# Designing a minibinder for a DUF2441 protein

The target is a DUF2441 domain-containing protein from Enterobacterales.

Target sequence: MNGGDDNGEGKALLIGLVFELVRRSHFPEKPSRYQSLFACEQLNEVKQFRALLAKERGDENILTAPIYEVLSWEPVHRGDMNLLNGNCPVLELYHRAHLYWSGEPAPVKKGKEEEKPFWELLIPLPVVFGHRVPEPMEPSSA

Starting binder: GRYIAAIPMNDSLMEVIEKYLDLGKVVIHLGDDGIPYAKITMSKENYEEAKKNPSKKFDEKITEENGKIIIELKPKKEE

The predicted pose of the binder on its target:
Amino acid sequence: MNGGDDNGEGKALLIGLVFELVRRSHFPEKPSRYQSLFACEQLNEVKQFRALLAKERGDENILTAPIYEVLSWEPVHRGDMNLLNGNCPVLELYHRAHLYWSGEPAPVKKGKEEEKPFWELLIPLPVVFGHRVPEPMEPSSA
Amino acid sequence: GRYIAAIPMNDSLMEVIEKYLDLGKVVIHLGDDGIPYAKITMSKENYEEAKKNPSKKFDEKITEENGKIIIELKPKKEE
């Protein structure tokens, strides 16, 4: 029987291990999450990423993290971060890992139809950093 | 392709990017040991500026090629 112990640090390690083992076994062409830069294609996506990550980690400094242009020549992986939730039986976590590396969104659960995919890009190294991207300020209110 | 990133892989690499981006070209590589490291290429003039604030978090390897300074920064092993 699986044991669903809700230890936050142990759960994060379990998720990381399962996802990396599935990647190495079934999706070896995909970049490791531990050897990749996390990125987006659009500025508004990066701002959404900062907001969600700041809330998840409880760290408001992330909301103002600098944004950089980056360049890469290798194929990237696009995965749904909602699959990285370990509040599930262990065998379901293996299934979620396969969905993630397949590029599939997390299934919509009954009663939670408002949940939307949250896509991240994994950019394998090497990555060239460009200039800091200026963030538009809101217009002054009159 | 071209992408946009806000959260670097770890805090020490973020510090490297912030310090060196105005001084030279910054590339993050995957080391042979599987650990990311930074390679920065800059002019000798900009290297003199970089030396004013040496990093204590990294092992440095400094070489010169074609009149430019190349700095490789690898995170120090935990003590």

All structures and binding outcomes here are computed predictions rather than measurements.

## The binder's first strand

Do the swaps Y3N, A5E, M9N and P36V make the starting binder stick better? Binder Y3 contacts target V76, L121 and I123, and binder A5 meets target L37, A39 and V70. Binder M9 and P36 share target L125.

No, predicted binding is worse, so the start remains the template, the best design so far. The pose shifts, both new asparagines make only faint contact, and binder E5 lands near target E69. Lost hydrophobic contact and charge repulsion may both contribute.

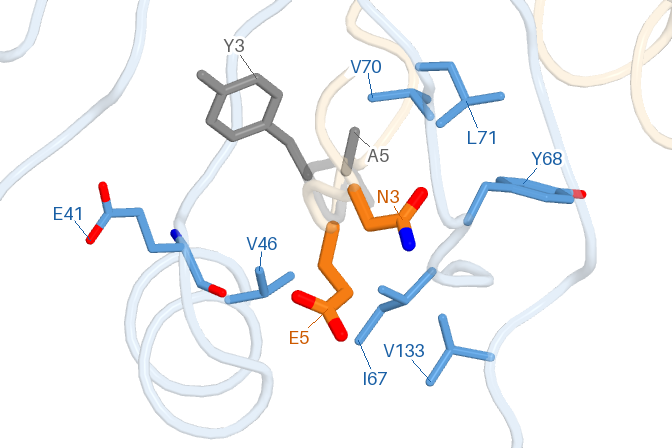
A5E and Y3N with target Y68 and V70, showing old side chains in gray, new ones in orange and target residues in blue. Here and below, any dashes link polar atoms that lie close in one sampled model; the text follows the consensus of the predictions, so the two can differ.

Is a variant with R2L, Y3I, A5H and I28A better, worse or the same? Binder R2 forms a salt bridge with target E69, binder Y3 and A5 bond to the target backbone, and binder I28 touches target L125 and F129.

About the same, by prediction, and a tie leaves the template unchanged. Binder H5 now bonds to target C40, and binder A6 to target Y68, suggesting that the strand slides to accommodate histidine. Binder A28 keeps only its backbone bond.

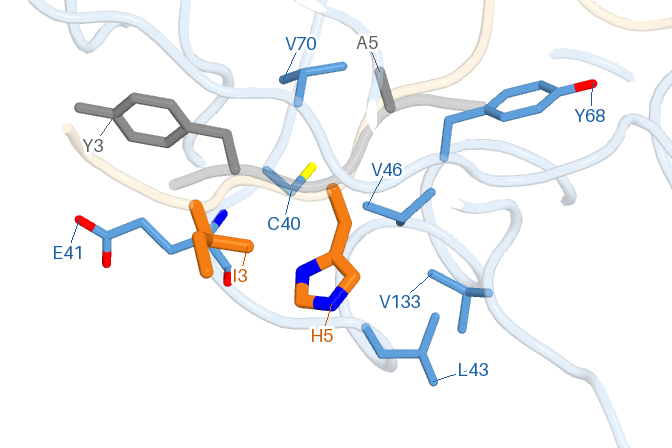
A5H and Y3I with target C40, L43 and V70.

Do R2Q, Y3I, I17V and L30Q weaken binding? Binder R2 and Y3 lie along target E69 to L71, binder I17 meets target Y68 and F129, and binder L30 meets target Q35 and L125.

No, modelled binding is essentially unchanged. Binder V17 and Q30 keep those partners, while binder I3 touches target E69. The lost salt bridge and tyrosine contacts appear dispensable here.

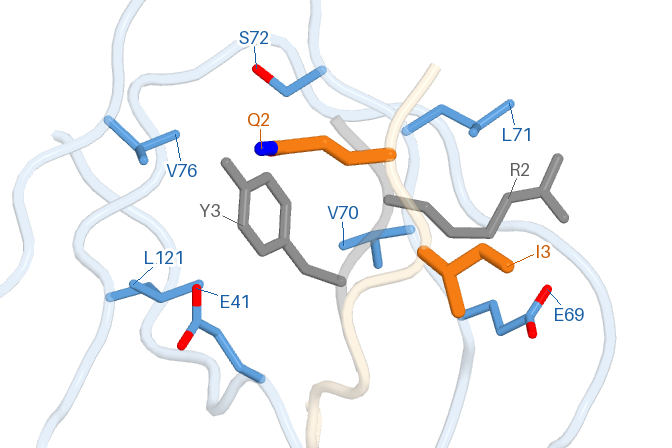
Y3I and R2Q with target E69, L71 and V76.

Would R2K, A5G, A6Y and V27I strengthen, weaken or preserve binding? The old residues contact target E69, A39, R50 and V128, respectively.

They preserve it, by this estimate. Binder K2 keeps the salt bridge, G5 retains only its backbone bond, and Y6 reaches target F38 and A65. These new contacts may offset the missing methyl group at position 5.

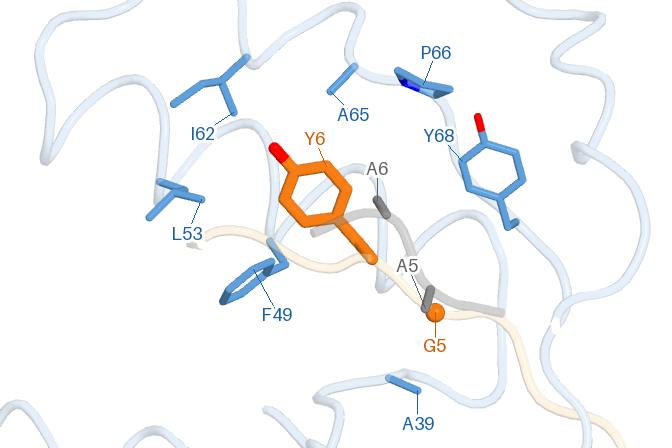
A5G and A6Y with target A39, A65 and Y68.

## The binder's loop, helix and second strand

How would a binder carrying P8L, E18Q, V26D and L30Y fare? Binder P8 and E18 only graze the target, binder V26 pairs with the backbone of target F129, and binder L30 touches target L125.

Likely far worse than the template. No reliable bound arrangement emerges, so contacts cannot explain the result. One possibility is that a charged aspartate disrupts strand pairing beside the hydrophobic target F129.

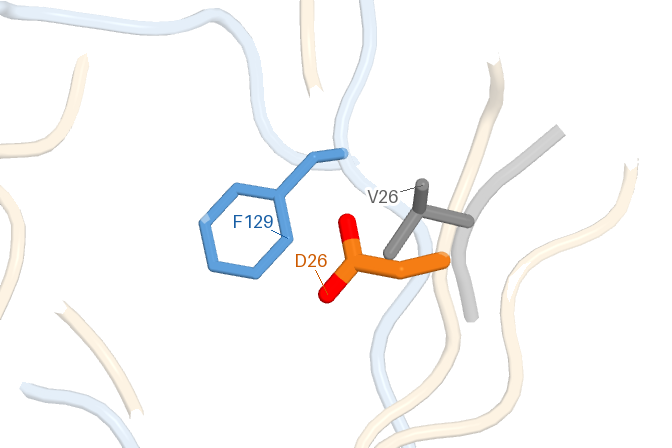
V26D with target F129.

Should I expect a boost from I7L, E18P, I28V and H29N? Binder I7 touches target L53, binder E18 grazes target Y68, and binder I28 and H29 cover target L125, P126 and F129.

No, expect little change. Binder L7 rests against target Y68 and F129, while binder V28 and N29 keep the old contacts. Position 7 may simply trade one hydrophobic surface for another.

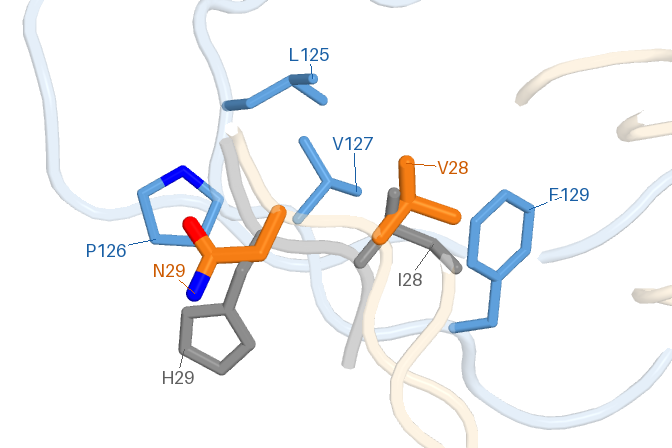
I28V and H29N with target L125, P126 and F129.

Do A5S, I7F, E18S and I28M make the binder stick better? The old residues sit by target A39, L53, Y68 and F129, respectively.

No, predicted binding stays roughly where it was. Binder S5 and S18 add hydrogen bonds to target F38 and Y68, and binder F7 spreads across target F49, L53, I62 and A65. The new bonds may merely replace bonds to water.

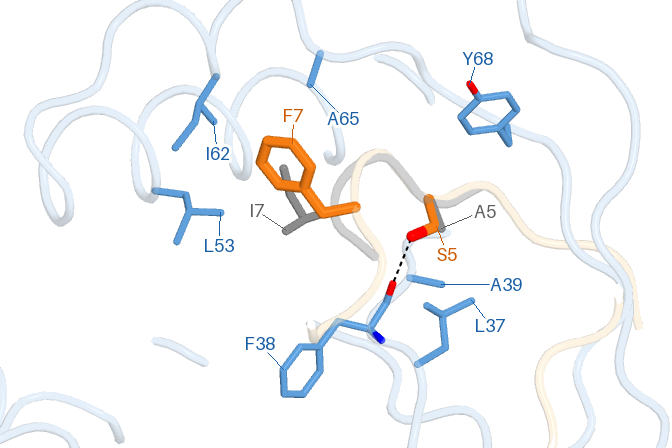
A5S and I7F with target F38, L53 and I62.

Is a variant with I4V, M9S, L21E and V27L better, worse or the same? Binder M9 contacts target S36, L37 and L125, and binder L21 contacts target Y68, F129 and G130. Binder I4 and V27 touch target V46 and V128, respectively.

Worse, in the model. Binder V4 and L27 keep their partners, but S9 has no stable contact, and E21 leaves target F129 while hydrogen-bonding to target Y68 and R132. These polar bonds may not repay the lost hydrophobic contact.

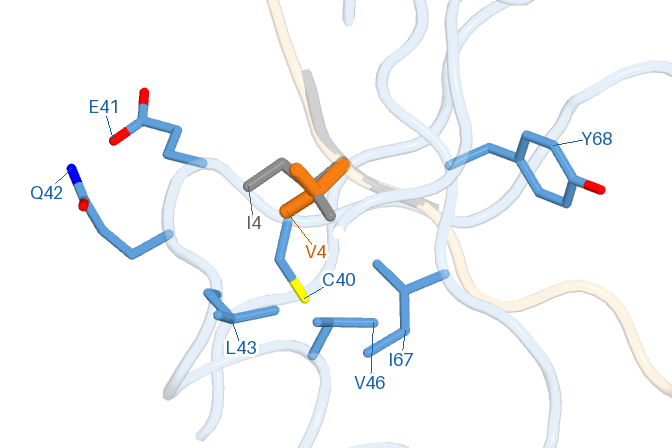
I4V with target C40, Q42 and V46.

Do R2K, P8E, L21P and K25E weaken binding? Binder R2 pairs with target E69, binder P8 grazes target L37, binder L21 meets target Y68 and F129, and binder K25 touches target V128.

No, predicted binding is stronger, and all four swaps enter the template. Binder P21 sits against target G130 and H131, and the unchanged binder I4 gains target E41, L43 and E69. This reseating may outweigh losing the salt bridge and placing binder E8 near the like-charged target D59, though no single swap can be credited.

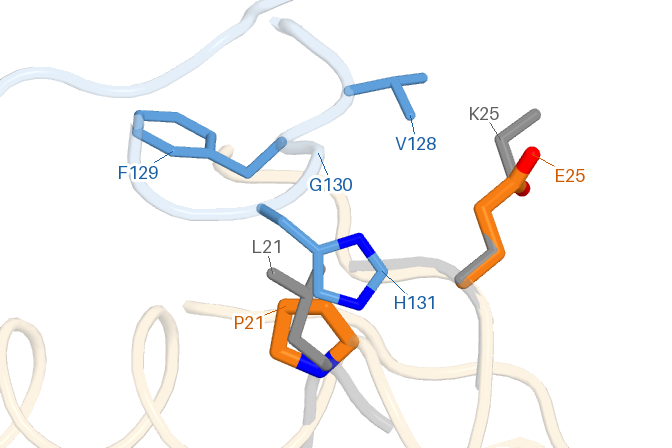
L21P and K25E with target V128, G130 and H131, the old binder laid onto the new pose.

## The paired strands and their neighbours

Would K2L, A5L, E8D and E18I strengthen, weaken or preserve binding? Binder K2 touches target L71, binder A5 meets target A39, binder E8 lies near target D59, and binder E18 grazes target Y68.

They weaken it greatly, by this estimate. The binder cannot be placed reliably, leaving no contacts to interpret. Leucine may be too bulky at position 5.

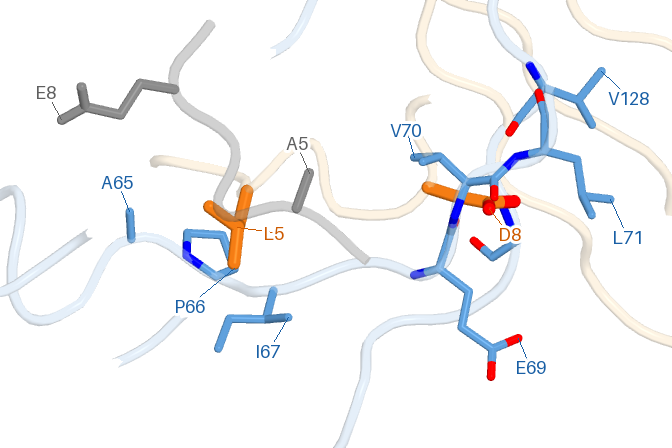
A5L and E8D with target I67 and V70, the variant laid onto the template's pose.

How would a binder carrying G1A, A5F, E25M and L30I fare? Binder G1 bonds to target S72, while binder A5, E25 and L30 touch target A39, V128 and Q35, respectively.

Likely far worse than the template. Binder F5 contacts target L37, F38, A39, V70 and F129, but binder I4 loses contacts and I7 loses its backbone bond to target P66. Unlike the earlier histidine, the ring stays in alanine's site and may displace its neighbours.

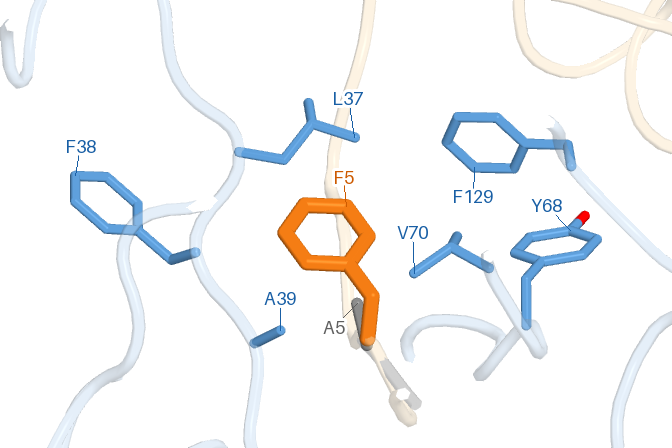
A5F with target L37, A39 and F129.

Should I expect a boost from K2E, Y3F, A6Q and E8D? The old residues lie by target L71, V76, R50 and D59, respectively.

No, expect a decline. Binder D8 gains a salt bridge with target R57, but binder F3 leaves target V76, and binder I4 and I7 suffer the same losses as in the previous round. Poorer strand seating may outweigh the new charge pair.

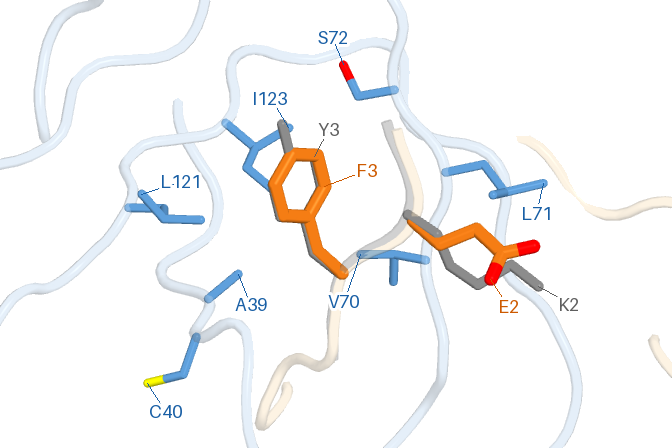
Y3F and K2E with target L71, L121 and I123.

Do K2H, E8K, E18F and E25R make the binder stick better? The old residues sit by target L71, D59, Y68 and V128, respectively.

No, predicted binding is worse. Binder F18 reaches target A65 and P66, but binder H2, K8 and R25 make little contact, and binder A5 leaves target A39. Removing a repulsion apparently cannot make up for a looser first strand.

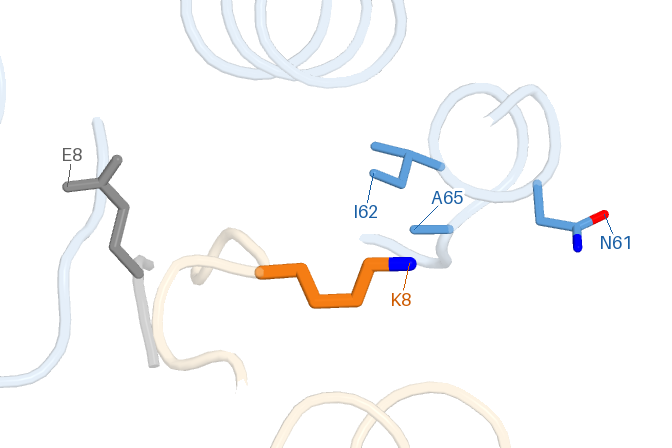
E8K with target N61, I62 and A65, the old binder laid onto the new pose.

Is a variant with K2Q, I17V, D22E and I28Y better, worse or the same? Binder K2 touches target L71, binder I17 and I28 share target F129, and binder D22 hydrogen-bonds to target H131.

Far worse, by prediction. Binder Q2 disengages, E22 loses the hydrogen bond, and I4 sheds contacts, although V17 and Y28 keep their partners. I17V was tolerated earlier, so tyrosine's bulk or the lost bond seems a likelier cause.

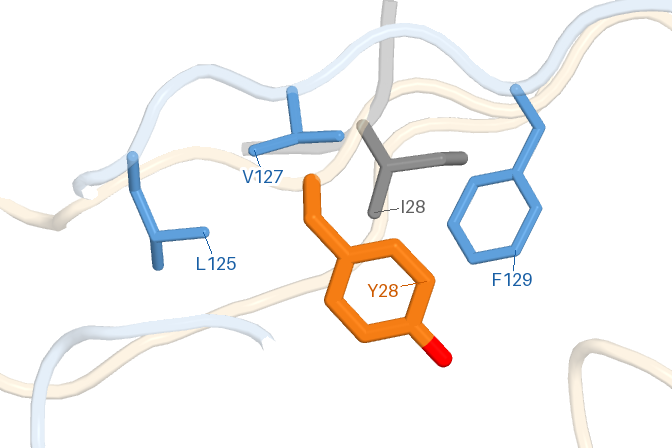
I28Y with target L125, V127 and F129.

## In and around the binder's loop

Do I4L, A6H, M9P and D11N weaken binding? Binder I4 bonds to target C40, and binder A6 touches target R50. Binder M9 now only grazes target F129, and binder D11 has no stable partner.

No, modelled binding is stronger, and all four swaps join the template. Binder H6 contacts target F49, R50 and A65, while binder N11 hydrogen-bonds to the backbone of target M1, N2 and G3. Binder H6 and E8 also bond to target N2, and binder E8 pairs with target R57. The swaps together may help by securing the target's N-terminus.

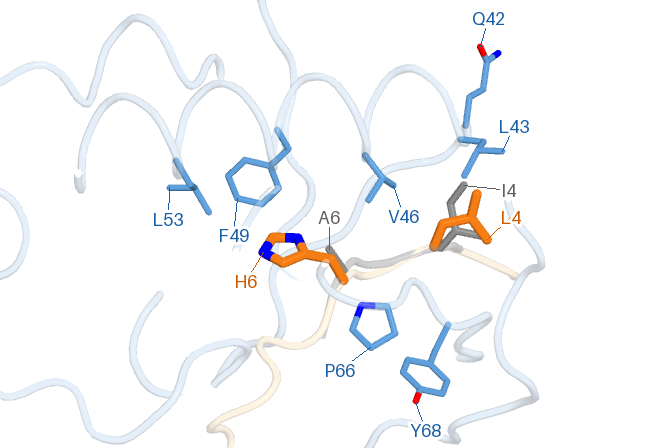
I4L and A6H with target Q42, L43 and F49.

Would G1M, H6D, I7L and N11D strengthen, weaken or preserve binding? Binder G1 and I7 bond to target S72 and P66, while binder H6 and N11 hold the target's N-terminus.

They weaken it, by this estimate. Binder M1 and L7 keep the old contacts, and D6 still meets target R50, but the bonds to the target's N-terminus vanish. Aspartate's side chain cannot donate hydrogen bonds as asparagine's does, which may matter at position 11.

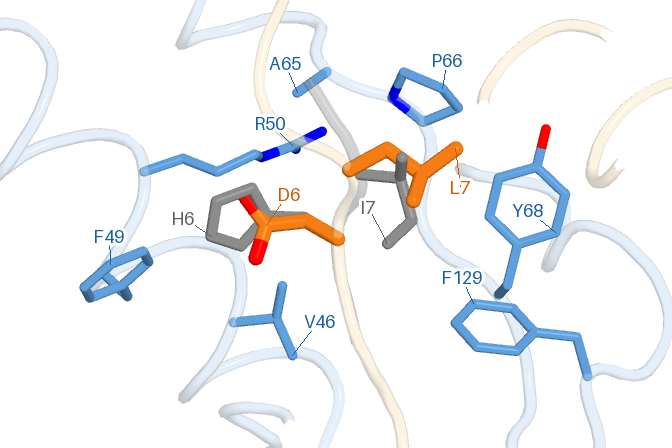
H6D and I7L with target F49, R50 and P66.

How would a binder carrying N10Q, I17M, V27L and P36Y fare? Binder N10 and V27 make only faint contact, binder I17 meets target Y68 and F129, and binder P36 touches target M1 and L125.

Likely far worse than the template. Binder M17 keeps its partners, but Y36 loses target M1, and binder H6 and E8 lose their bonds to target N2. Larger side chains may dislodge the target's N-terminus, though the round isolates no cause.

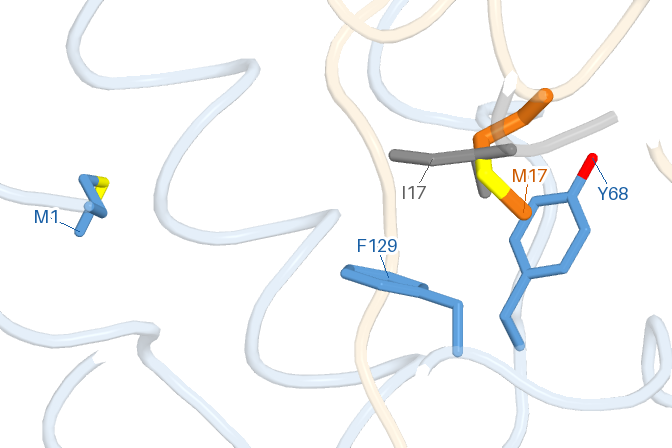
I17M with target M1, Y68 and F129.

## The whole interface

The best design carries R2K, I4L, A6H, P8E, M9P, D11N, L21P and K25E, and is predicted to bind far better than the start.

Its sequence: GKYLAHIEPNNSLMEVIEKYPDLGEVVIHLGDDGIPYAKITMSKENYEEAKKNPSKKFDEKITEENGKIIIELKPKKEE

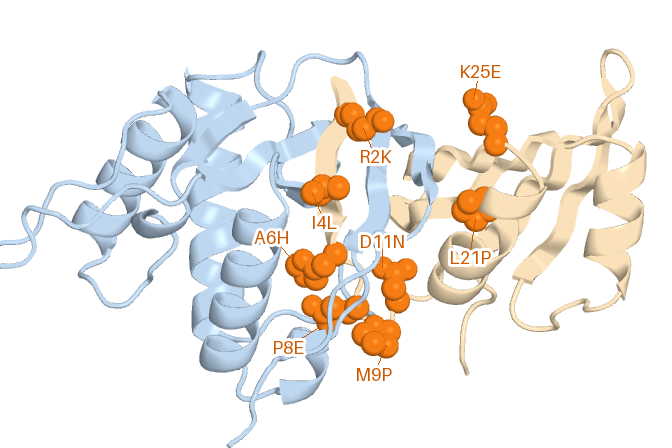
The final complex, with the target pale blue, the binder pale orange and side chains that differ from the start as orange spheres.

The predictions favor two binder strands that pair with the target's backbone: positions 1 to 5 with target C40, Y68, V70 and S72, and positions 26 and 28 with target F129 and V127. They also favor medium-sized hydrophobic residues at binder positions 4, 7, 17 and 28, the last three gathered around target F129.

Binder H6, E8 and N11 are favored as a group, engaging the target's N-terminus and R57. Binder P21 and D22 suit target G130 and H131, and binder P36 suits target M1 and L125.

The predictions argue for a small residue at binder position 5, and against aspartate at 11 or 26 and tyrosine at 28 or 36. Each warning is an inference from swaps made in groups. Extra contacts at one position seem to offer little when neighbouring residues lose theirs.